# Designing a nanobody against ribosomal protein bL21

An aspartate in an acidic loop marks this site on large ribosomal subunit protein bL21 from a Candidatus Kuenenbacteria bacterium. Beside the loop lie strands bearing mostly nonpolar side chains. The binder is a nanobody, a single antibody domain. Every complex here is modeled, and every binding outcome is a prediction drawn from those models rather than a measurement.

Target sequence: MSKIAVVRTGGKQYVVKEKDTIKAEKLNLNVGDKLDLEVLMLGEEDGSKVEVGQPVLSTKSKAKVVEQGRAKKIRVVHYKNKTRQHKVYGHRQPFTKLEIESLG

Starting binder: QVQLQESGGGLVQSGGSLRLSCAASRNISSLVWVGWYRQAPGNQRELVASIILYDPGLYVDSVKGRFTISRDIAENTVYLQMNSLNPEDTAVYYCKGVTARGRTSYQYWGKGTQVTVSS

Modelled complex:
């Protein structure tokens, strides 16, 4: 069984293993920068050896910025109950891709 | 102690659906991990789906898109909705729950419920 952690960044939680990548809310960091992530839980995938913070554990997960980017466009579906044109606008949410180097 | 009891198993045709329930003797909000395992004859018991803290469910590849794990605090029950069943899903299904206090954790298993999918 693999070790897992629940980490928190940008107000969101992620279940991760070592070497996973996650797309987090944009952070003002450079590619290659390292950072600590809050750890809410450590354990194994099967629910064994679980340790839970109150709300966070004292240990930190280590991560590295591997990409700064923007998400793919979101398309809006037209509604035509009335003869009205509606423009489709692209929205690309900025993100920071992180690689998990250690769980905690 | 937490006691877990599964129900909802049975015989179903390929392509059908079943909803498994796992009733807990204590408030399931105290379970920091809940999950469903299955064991087919001659195989090891394998994890199928789990909920860790408040995150959306996690699934093994063979069931993604077909199975949904959830919990209902008011009914004190964990569910596994199984859609698009095929004969390879035939197994005894077990519920597992985990409580934790700091570094000490306690695991609880149900007795299992049989799911049989006919072709």
């Amino acid at each position: 069984m693999s070790k897992i952690a629940v980490v928190r960044t940008g107000g969101k939680q992620y279940v991760v293993k070592e070497k996973d990548t996650i797309k987090a809310e944009k952070l003002n960091l450079n590619v290659g920068d390292k950072l600590d992530l809050e750890v809410l839980m450590l354990g194994e995938e099967d629910g064994s050896k679980v340790e839970v913070g109150q709300p966070v554990l004292s240990t930190k997960s280590k991560a590295k910025v591997v990409e700064q980017g923007r998400a793919k466009k979101i398309r809006v579906v037209h509604y035509k109950n009335k003869t009205r044109q509606h423009k489709v606008y692209g929205h690309r949410q900025p993100f920071t891709k992180l690689e998990i180097e250690s769980l905690g | 102690q937490v006691q877990l009891q599964e129900s909802g198993g049975g015989l179903v045709q390929s392509g059908g659906s079943l909803r498994l329930s796992c009733a807990a003797s204590r408030n399931i909000s105290s379970l920091v991990w809940v999950g469903w395992y299955r064991q087919a004859p001659g195989n090891q018991r394998e994890l199928v789906a789990s909920i860790i803290l408040y995150d959306p469910g996690l699934y093994v590849d063979s069931v993604k898109g077909r199975f949904t794990i959830s919990r209902d605090i008011a009914e004190n029950t964990v569910y596994l909705q199984m859609n698009s069943l095929n004969p390879e899903d035939t197994a005894v299904y077990y519920c597992k729950g985990v409580t934790a206090r700091g570094r000490t954790s306690y695991q609880y298993w149900g007795k299992g419920t049989q799911v049989t999918v006919s072709s």

Numbering runs sequentially along each chain, not by an antibody scheme. At the start, the target's Asp46 hydrogen-bonds through its backbone to the binder's Tyr37 and Lys96. Of the binder's variable loops, CDR1 meets the target's Glu45 to Gly47 and Val52, CDR2 covers Val6, Val15 and Met41, and CDR3 runs along Asp46 to Glu51. Each trial makes one mutation in the current lead, the best design so far.

## Trial 1

Is leucine 53 to isoleucine bad news for binding? No, the predicted effect is about neutral.

In CDR2, Leu53 rests against the target's Val6. Isoleucine is equally nonpolar but branches closer to the backbone, and it keeps no lasting contact. Losing this contact apparently costs little. The starting design remains the current lead.

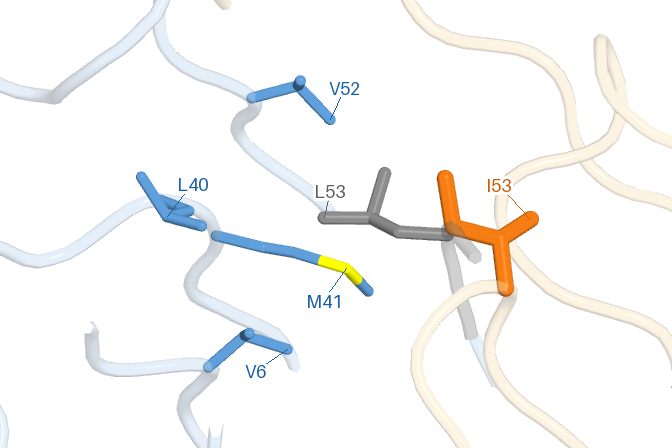
Leucine 53 to isoleucine, with the old side chain gray, the new one orange, and target residues Val6, Leu40, Met41 and Val52 blue. Throughout, dashed lines are the polar contacts of just the one model drawn; the discussion ignores those that don't recur across predictions.

## Trial 2

After glutamine 107 to tyrosine, how well does the binder bind? Less well than before, the model predicts.

Gln107 in CDR3 only grazes the target's Gly47 and Ser48. With tyrosine, no reliable arrangement of the complex emerges, so its contacts are unknown. A bulky ring may fit poorly beside this loop. The mutation is dropped.

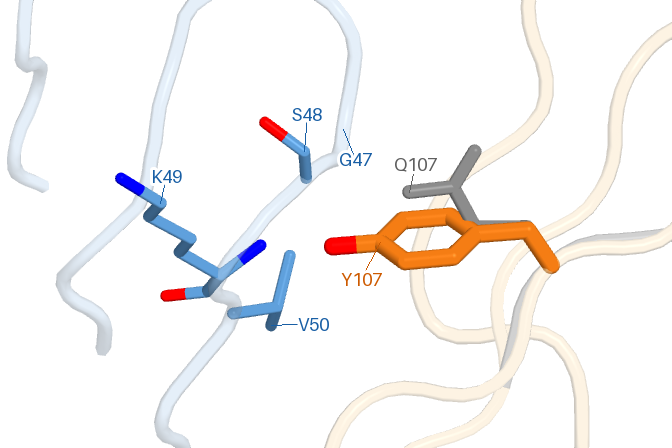
Glutamine 107 to tyrosine, laid onto the earlier design's pose, near target residues Gly47 to Val50.

## Trial 3

What does leucine 58 to arginine do to affinity for the target? It raises the predicted affinity.

Leu58 in CDR2 just brushes the target's Val15. Arginine lies against that valine and forms a salt bridge with the target's Glu45. Its hydrocarbon stem and positive tip plausibly suit a spot where nonpolar surface meets an acidic loop. This variant becomes the current lead.

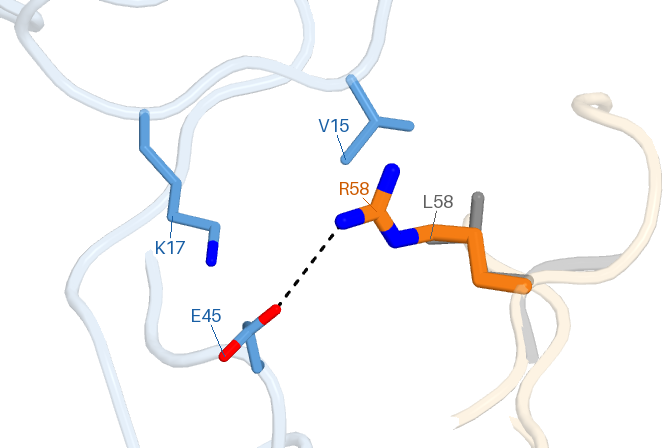
Leucine 58 to arginine, with target residues Val15, Lys17 and Glu45.

## Trial 4

Is the isoleucine 52 to leucine variant going to bind worse? Yes, it is predicted to bind worse than the current lead.

Ile52 in CDR2 sits on the target's Val15 and Met41. Leucine has the same size and a different branch point, yet the variant cannot be placed with confidence. The contacts do not explain why, and Ile52 stays.

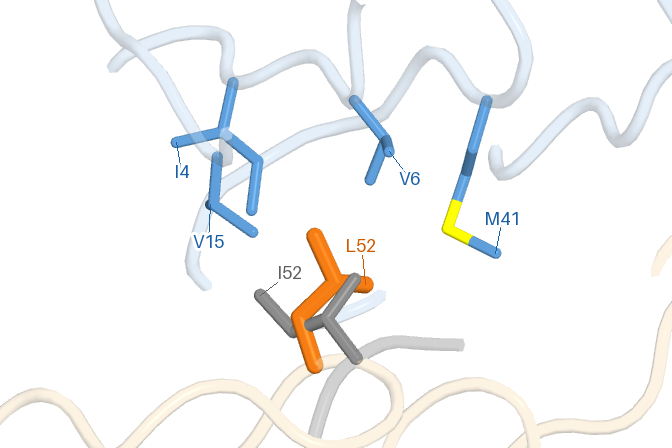
Isoleucine 52 to leucine, with target residues Ile4, Val6, Val15 and Met41.

## Trial 5

Does the serine 105 to glutamine variant bind less well than the current lead? Yes, its computed binding is weaker.

Ser105 in CDR3 lies against the target's Val50. Glutamine leaves the binder's position uncertain, perhaps because a longer polar side chain crowds this spot. Serine is kept.

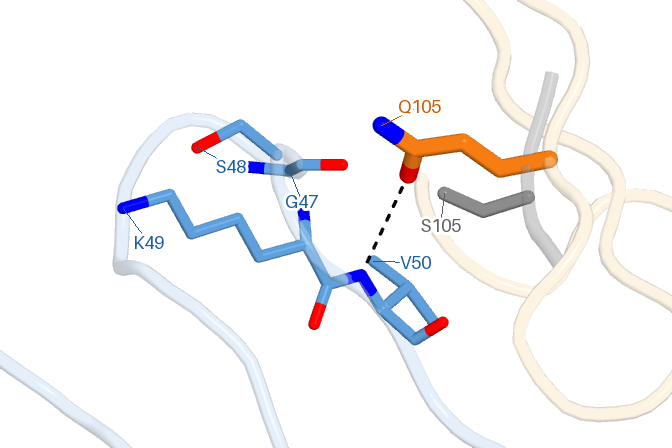
Serine 105 to glutamine, with target residues Gly47 to Val50.

## Trial 6

Is arginine 103 to glycine bad news for binding? Yes, predicted binding suffers badly.

Arg103 in CDR3 leans on the target's Glu51 and forms a salt bridge with it. Glycine removes both the charge and the contact surface, and may also loosen the loop. Any of these could explain why no dependable complex is found. Arginine stays.

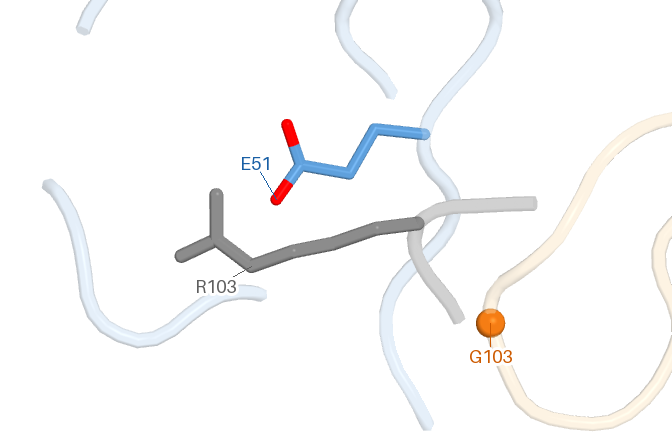
Arginine 103 to glycine, laid onto the earlier design's pose, near target residue Glu51.

## Trial 7

After glycine 102 to aspartate, how well does the binder bind? Far less well, according to the prediction.

Gly102 in CDR3 makes a backbone-to-backbone hydrogen bond with the target's Val52. The aspartate variant has no trustworthy placement. Glycine allows close approaches and unusual backbone angles, which aspartate may hinder while adding negative charge near the target's Glu51. The mutation is discarded.

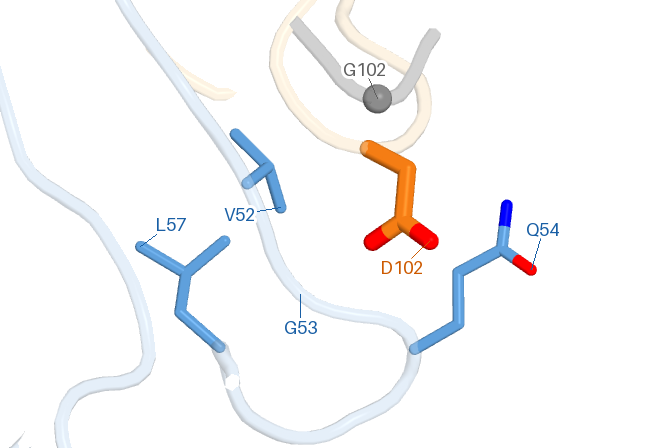
Glycine 102 to aspartate, with target residues Val52, Gly53, Gln54 and Leu57.

## Trial 8

What does lysine 96 to leucine do to affinity? It sharply lowers the predicted affinity.

Lys96 in CDR3 hydrogen-bonds to the backbone of the target's Asp46. Leucine's side chain offers neither a hydrogen bond nor a positive charge to this acidic loop, and the modeled complex becomes uncertain. Lysine likely serves as an anchor, and it is retained.

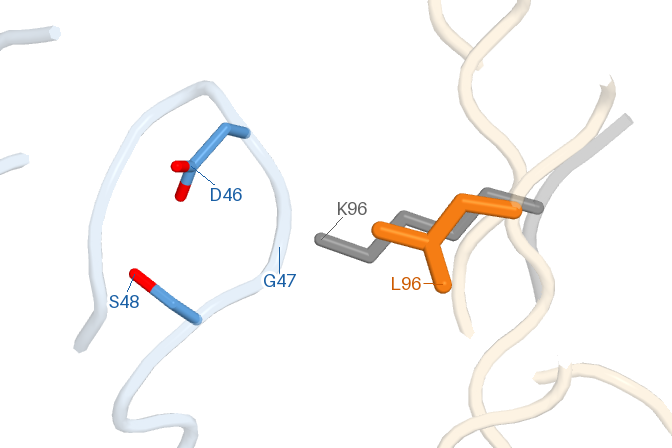
Lysine 96 to leucine, laid onto the earlier design's pose, near target residues Asp46, Gly47 and Ser48.

## Trial 9

Is the valine 98 to isoleucine variant going to bind worse? Yes, it is expected to bind worse.

Val98 in CDR3 nestles against the target's Gly47 and Val50. Isoleucine adds just one carbon, but yields no convincing arrangement. The space may already be filled by valine, which stays.

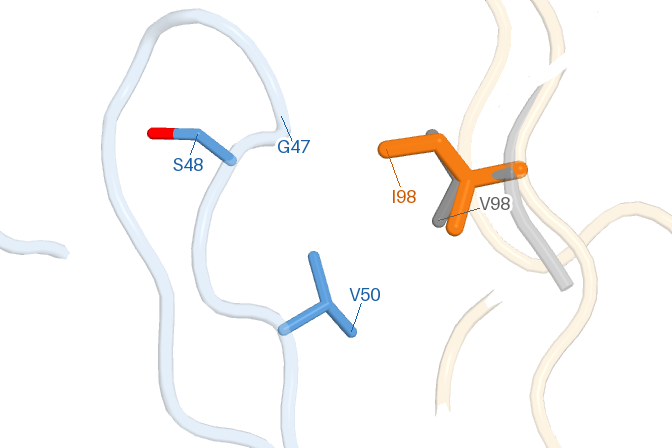
Valine 98 to isoleucine, with target residues Gly47, Ser48 and Val50.

## Trial 10

Does the leucine 53 to asparagine variant bind less well than the current lead? No, it is predicted to bind about as well.

Leu53 here contacts the target's Val6 and Met41, whereas polar asparagine only skims Val6 and Gln13. Elsewhere, the binder's Leu47 meets the target's Asp46, and the binder's Arg58 reaches Ile4 but loses its salt bridge to Glu45. These shifts may offset one another. The current lead is unchanged.

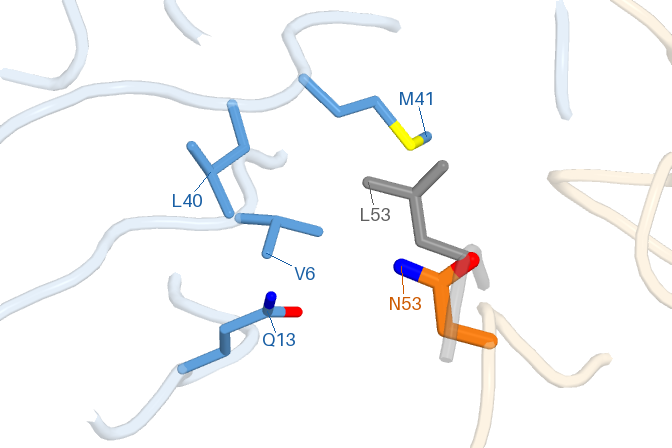
Leucine 53 to asparagine, with target residues Val6, Gln13, Leu40 and Met41.

## Trial 11

Is glutamine 107 to arginine bad news for binding? Yes, binding suffers in the prediction.

Gln107 in CDR3 makes only glancing contact with the target's Ser48. Arginine, like tyrosine earlier, leaves the complex unresolved. Both are larger than glutamine, so size may matter, though so faint a contact explains little. Glutamine remains.

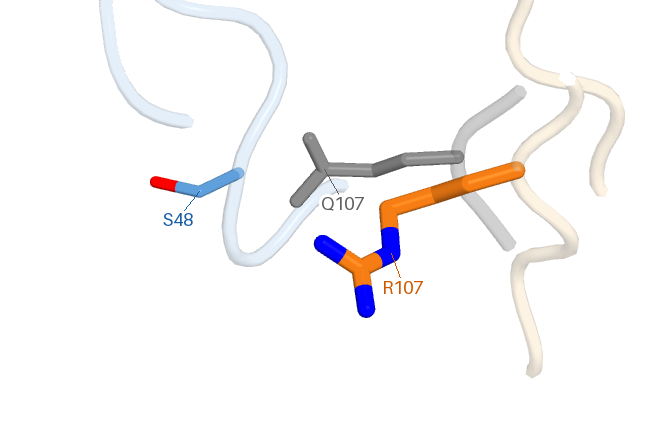
Glutamine 107 to arginine, with target residue Ser48.

## Trial 12

After tyrosine 54 to phenylalanine, how well does the binder bind? The model expects it to bind about as well as before.

Tyr54 in CDR2 lies on the target's Gln13, and phenylalanine does the same. The ring seems to supply the contact, with little help from the hydroxyl. The current lead keeps tyrosine.

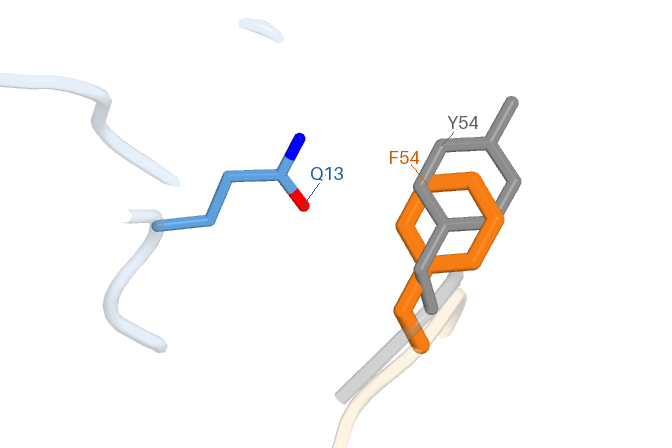
Tyrosine 54 to phenylalanine, with target residue Gln13.

## Trial 13

What does proline 56 to leucine do to affinity? It greatly raises the predicted affinity.

Pro56 in CDR2 has no persistent contact with the target. Leucine spreads across the target's Val6, Gln13, Tyr14 and Val15, probably burying strand surface that proline cannot reach. Removing proline may also free the loop to settle differently.

The binder's Tyr54 now meets the target's Leu40. Meanwhile, the binder's Leu53 leaves Val6, its Asp55 leaves Val15, and its Tyr37 loses the hydrogen bond to Asp46. The new packing evidently outweighs these losses, and this variant becomes the current lead.

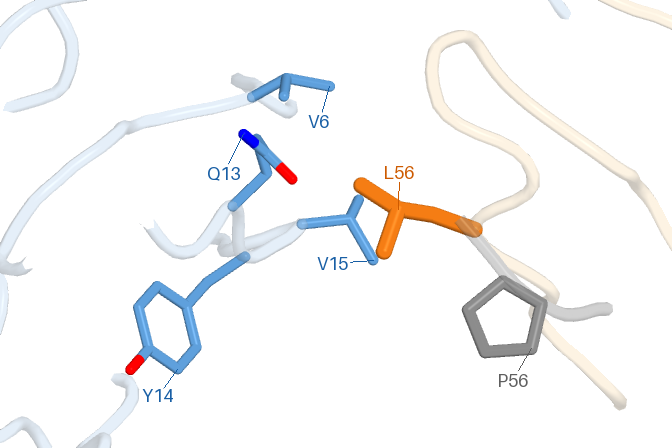
Proline 56 to leucine, with target residues Val6, Gln13, Tyr14 and Val15.

## Trial 14

Is the leucine 53 to methionine variant going to bind worse? No, predicted binding is about equal.

Leu53 now touches the target's Met41 and Val52, while methionine keeps only Met41. The binder's Tyr37 regains its bond to the target's Asp46, and its Ala100 meets Val52. With isoleucine and asparagine also neutral, position 53 looks tolerant. Leucine stays.

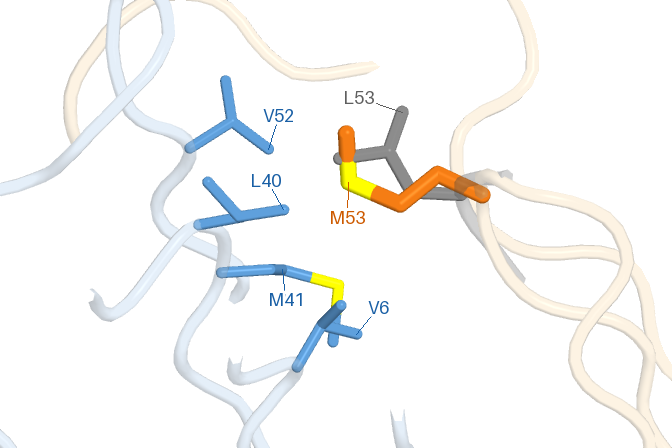
Leucine 53 to methionine, with target residues Val6, Leu40, Met41 and Val52.

## Trial 15

Does the leucine 56 to valine variant bind less well than the current lead? Yes, it is predicted to bind far less well.

The shorter valine holds on to the target's Val15 but gives up Val6, Gln13 and Tyr14. The binder's Tyr37 recovers its bond to Asp46, which does not compensate. Since proline also fares poorly, leucine's reach probably matters more than simply replacing proline. Leu56 is kept.

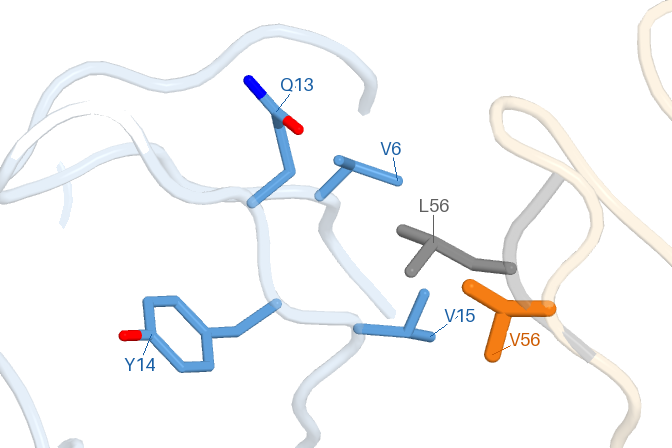
Leucine 56 to valine, with target residues Val6, Gln13, Tyr14 and Val15.

## Trial 16

Is isoleucine 52 to leucine, made in the current lead, bad news for binding? No, it is good news: predicted binding rises.

Leucine keeps isoleucine's contacts with the target's Val15 and Met41 and also reaches Val6. The same mutation loses in trial 4, and the only sequence difference is that Leu56 now replaces Pro56. That neighbor may seat CDR2 so that leucine's shape fits. This variant becomes the current lead.

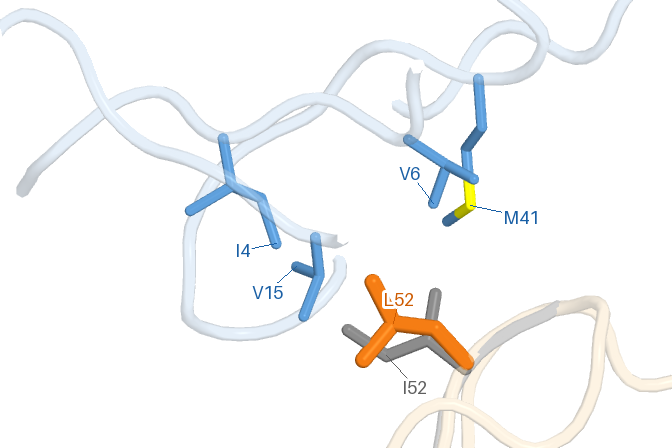
Isoleucine 52 to leucine, with target residues Ile4, Val6, Val15 and Met41.

## Trial 17

After glycine 57 to threonine, how well does the binder bind? Better than before, the model predicts.

Both residues only graze the target's Val15 from CDR2, so direct contact does not explain the gain. Elsewhere, the binder's Tyr37 bonds to the backbone of the target's Asp46. The target's Val52 gains contact with the binder's Ala100 and a backbone hydrogen bond with Gly102, while losing Leu53. Threonine may stiffen CDR2 and so adjust how the whole binder sits. The mutation is carried forward.

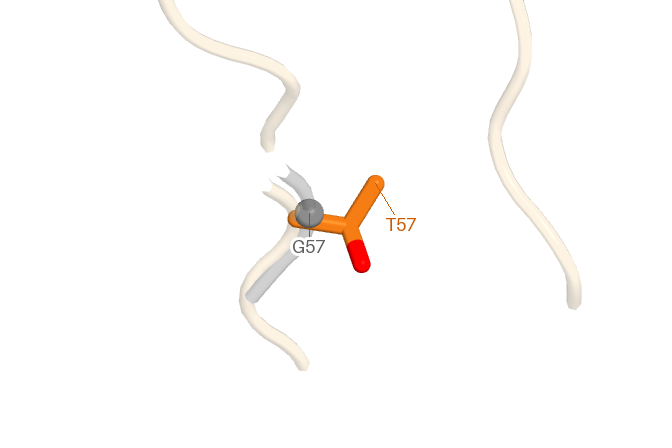
Glycine 57 to threonine, with no target residue close enough to be drawn.

## The resulting design

The best design overall carries Leu52, Leu56, Thr57 and Arg58, all in CDR2. It is predicted to bind far better than the starting design, and its interface is modeled with confidence.

Final binder: QVQLQESGGGLVQSGGSLRLSCAASRNISSLVWVGWYRQAPGNQRELVASILLYDLTRYVDSVKGRFTISRDIAENTVYLQMNSLNPEDTAVYYCKGVTARGRTSYQYWGKGTQVTVSS

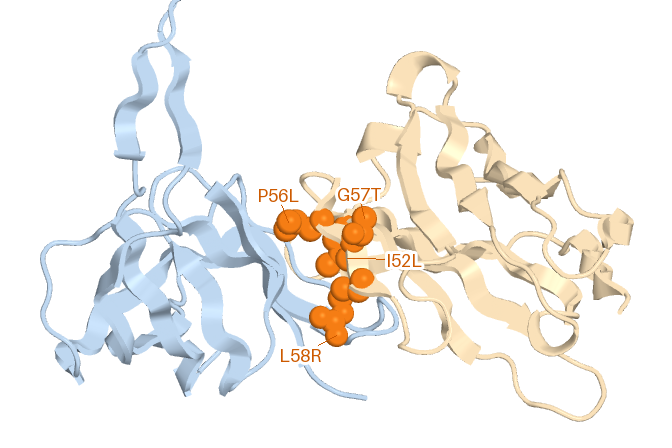
The whole final complex, with the target pale blue, the binder pale orange, and side chains that differ from the start as orange spheres.

## What this target wants from a binder

On the target's strands, the predictions favor nonpolar side chains with enough reach. The binder's Leu56 spans Val6 and Gln13 to Val15, and with it present, leucine is preferred at 52, against Val15 and Met41. Either tested aromatic ring serves at 54, position 53 is forgiving, and threonine beats glycine at 57.

At the target's acidic residues, the predictions favor positive partners: Arg58 for Glu45, Lys96 for the Asp46 backbone, and Arg103 for Glu51. Arg58 also covers the target's Ile4 and Val15, though it lies near the like charge of Lys17. Along the target's Gly47 to Val52, they favor the compact Val98, Gly102 and Ser105.

They argue against enlarging binder positions 98, 102, 105 or 107, stripping the basic side chains from 96 or 103, or shortening Leu56.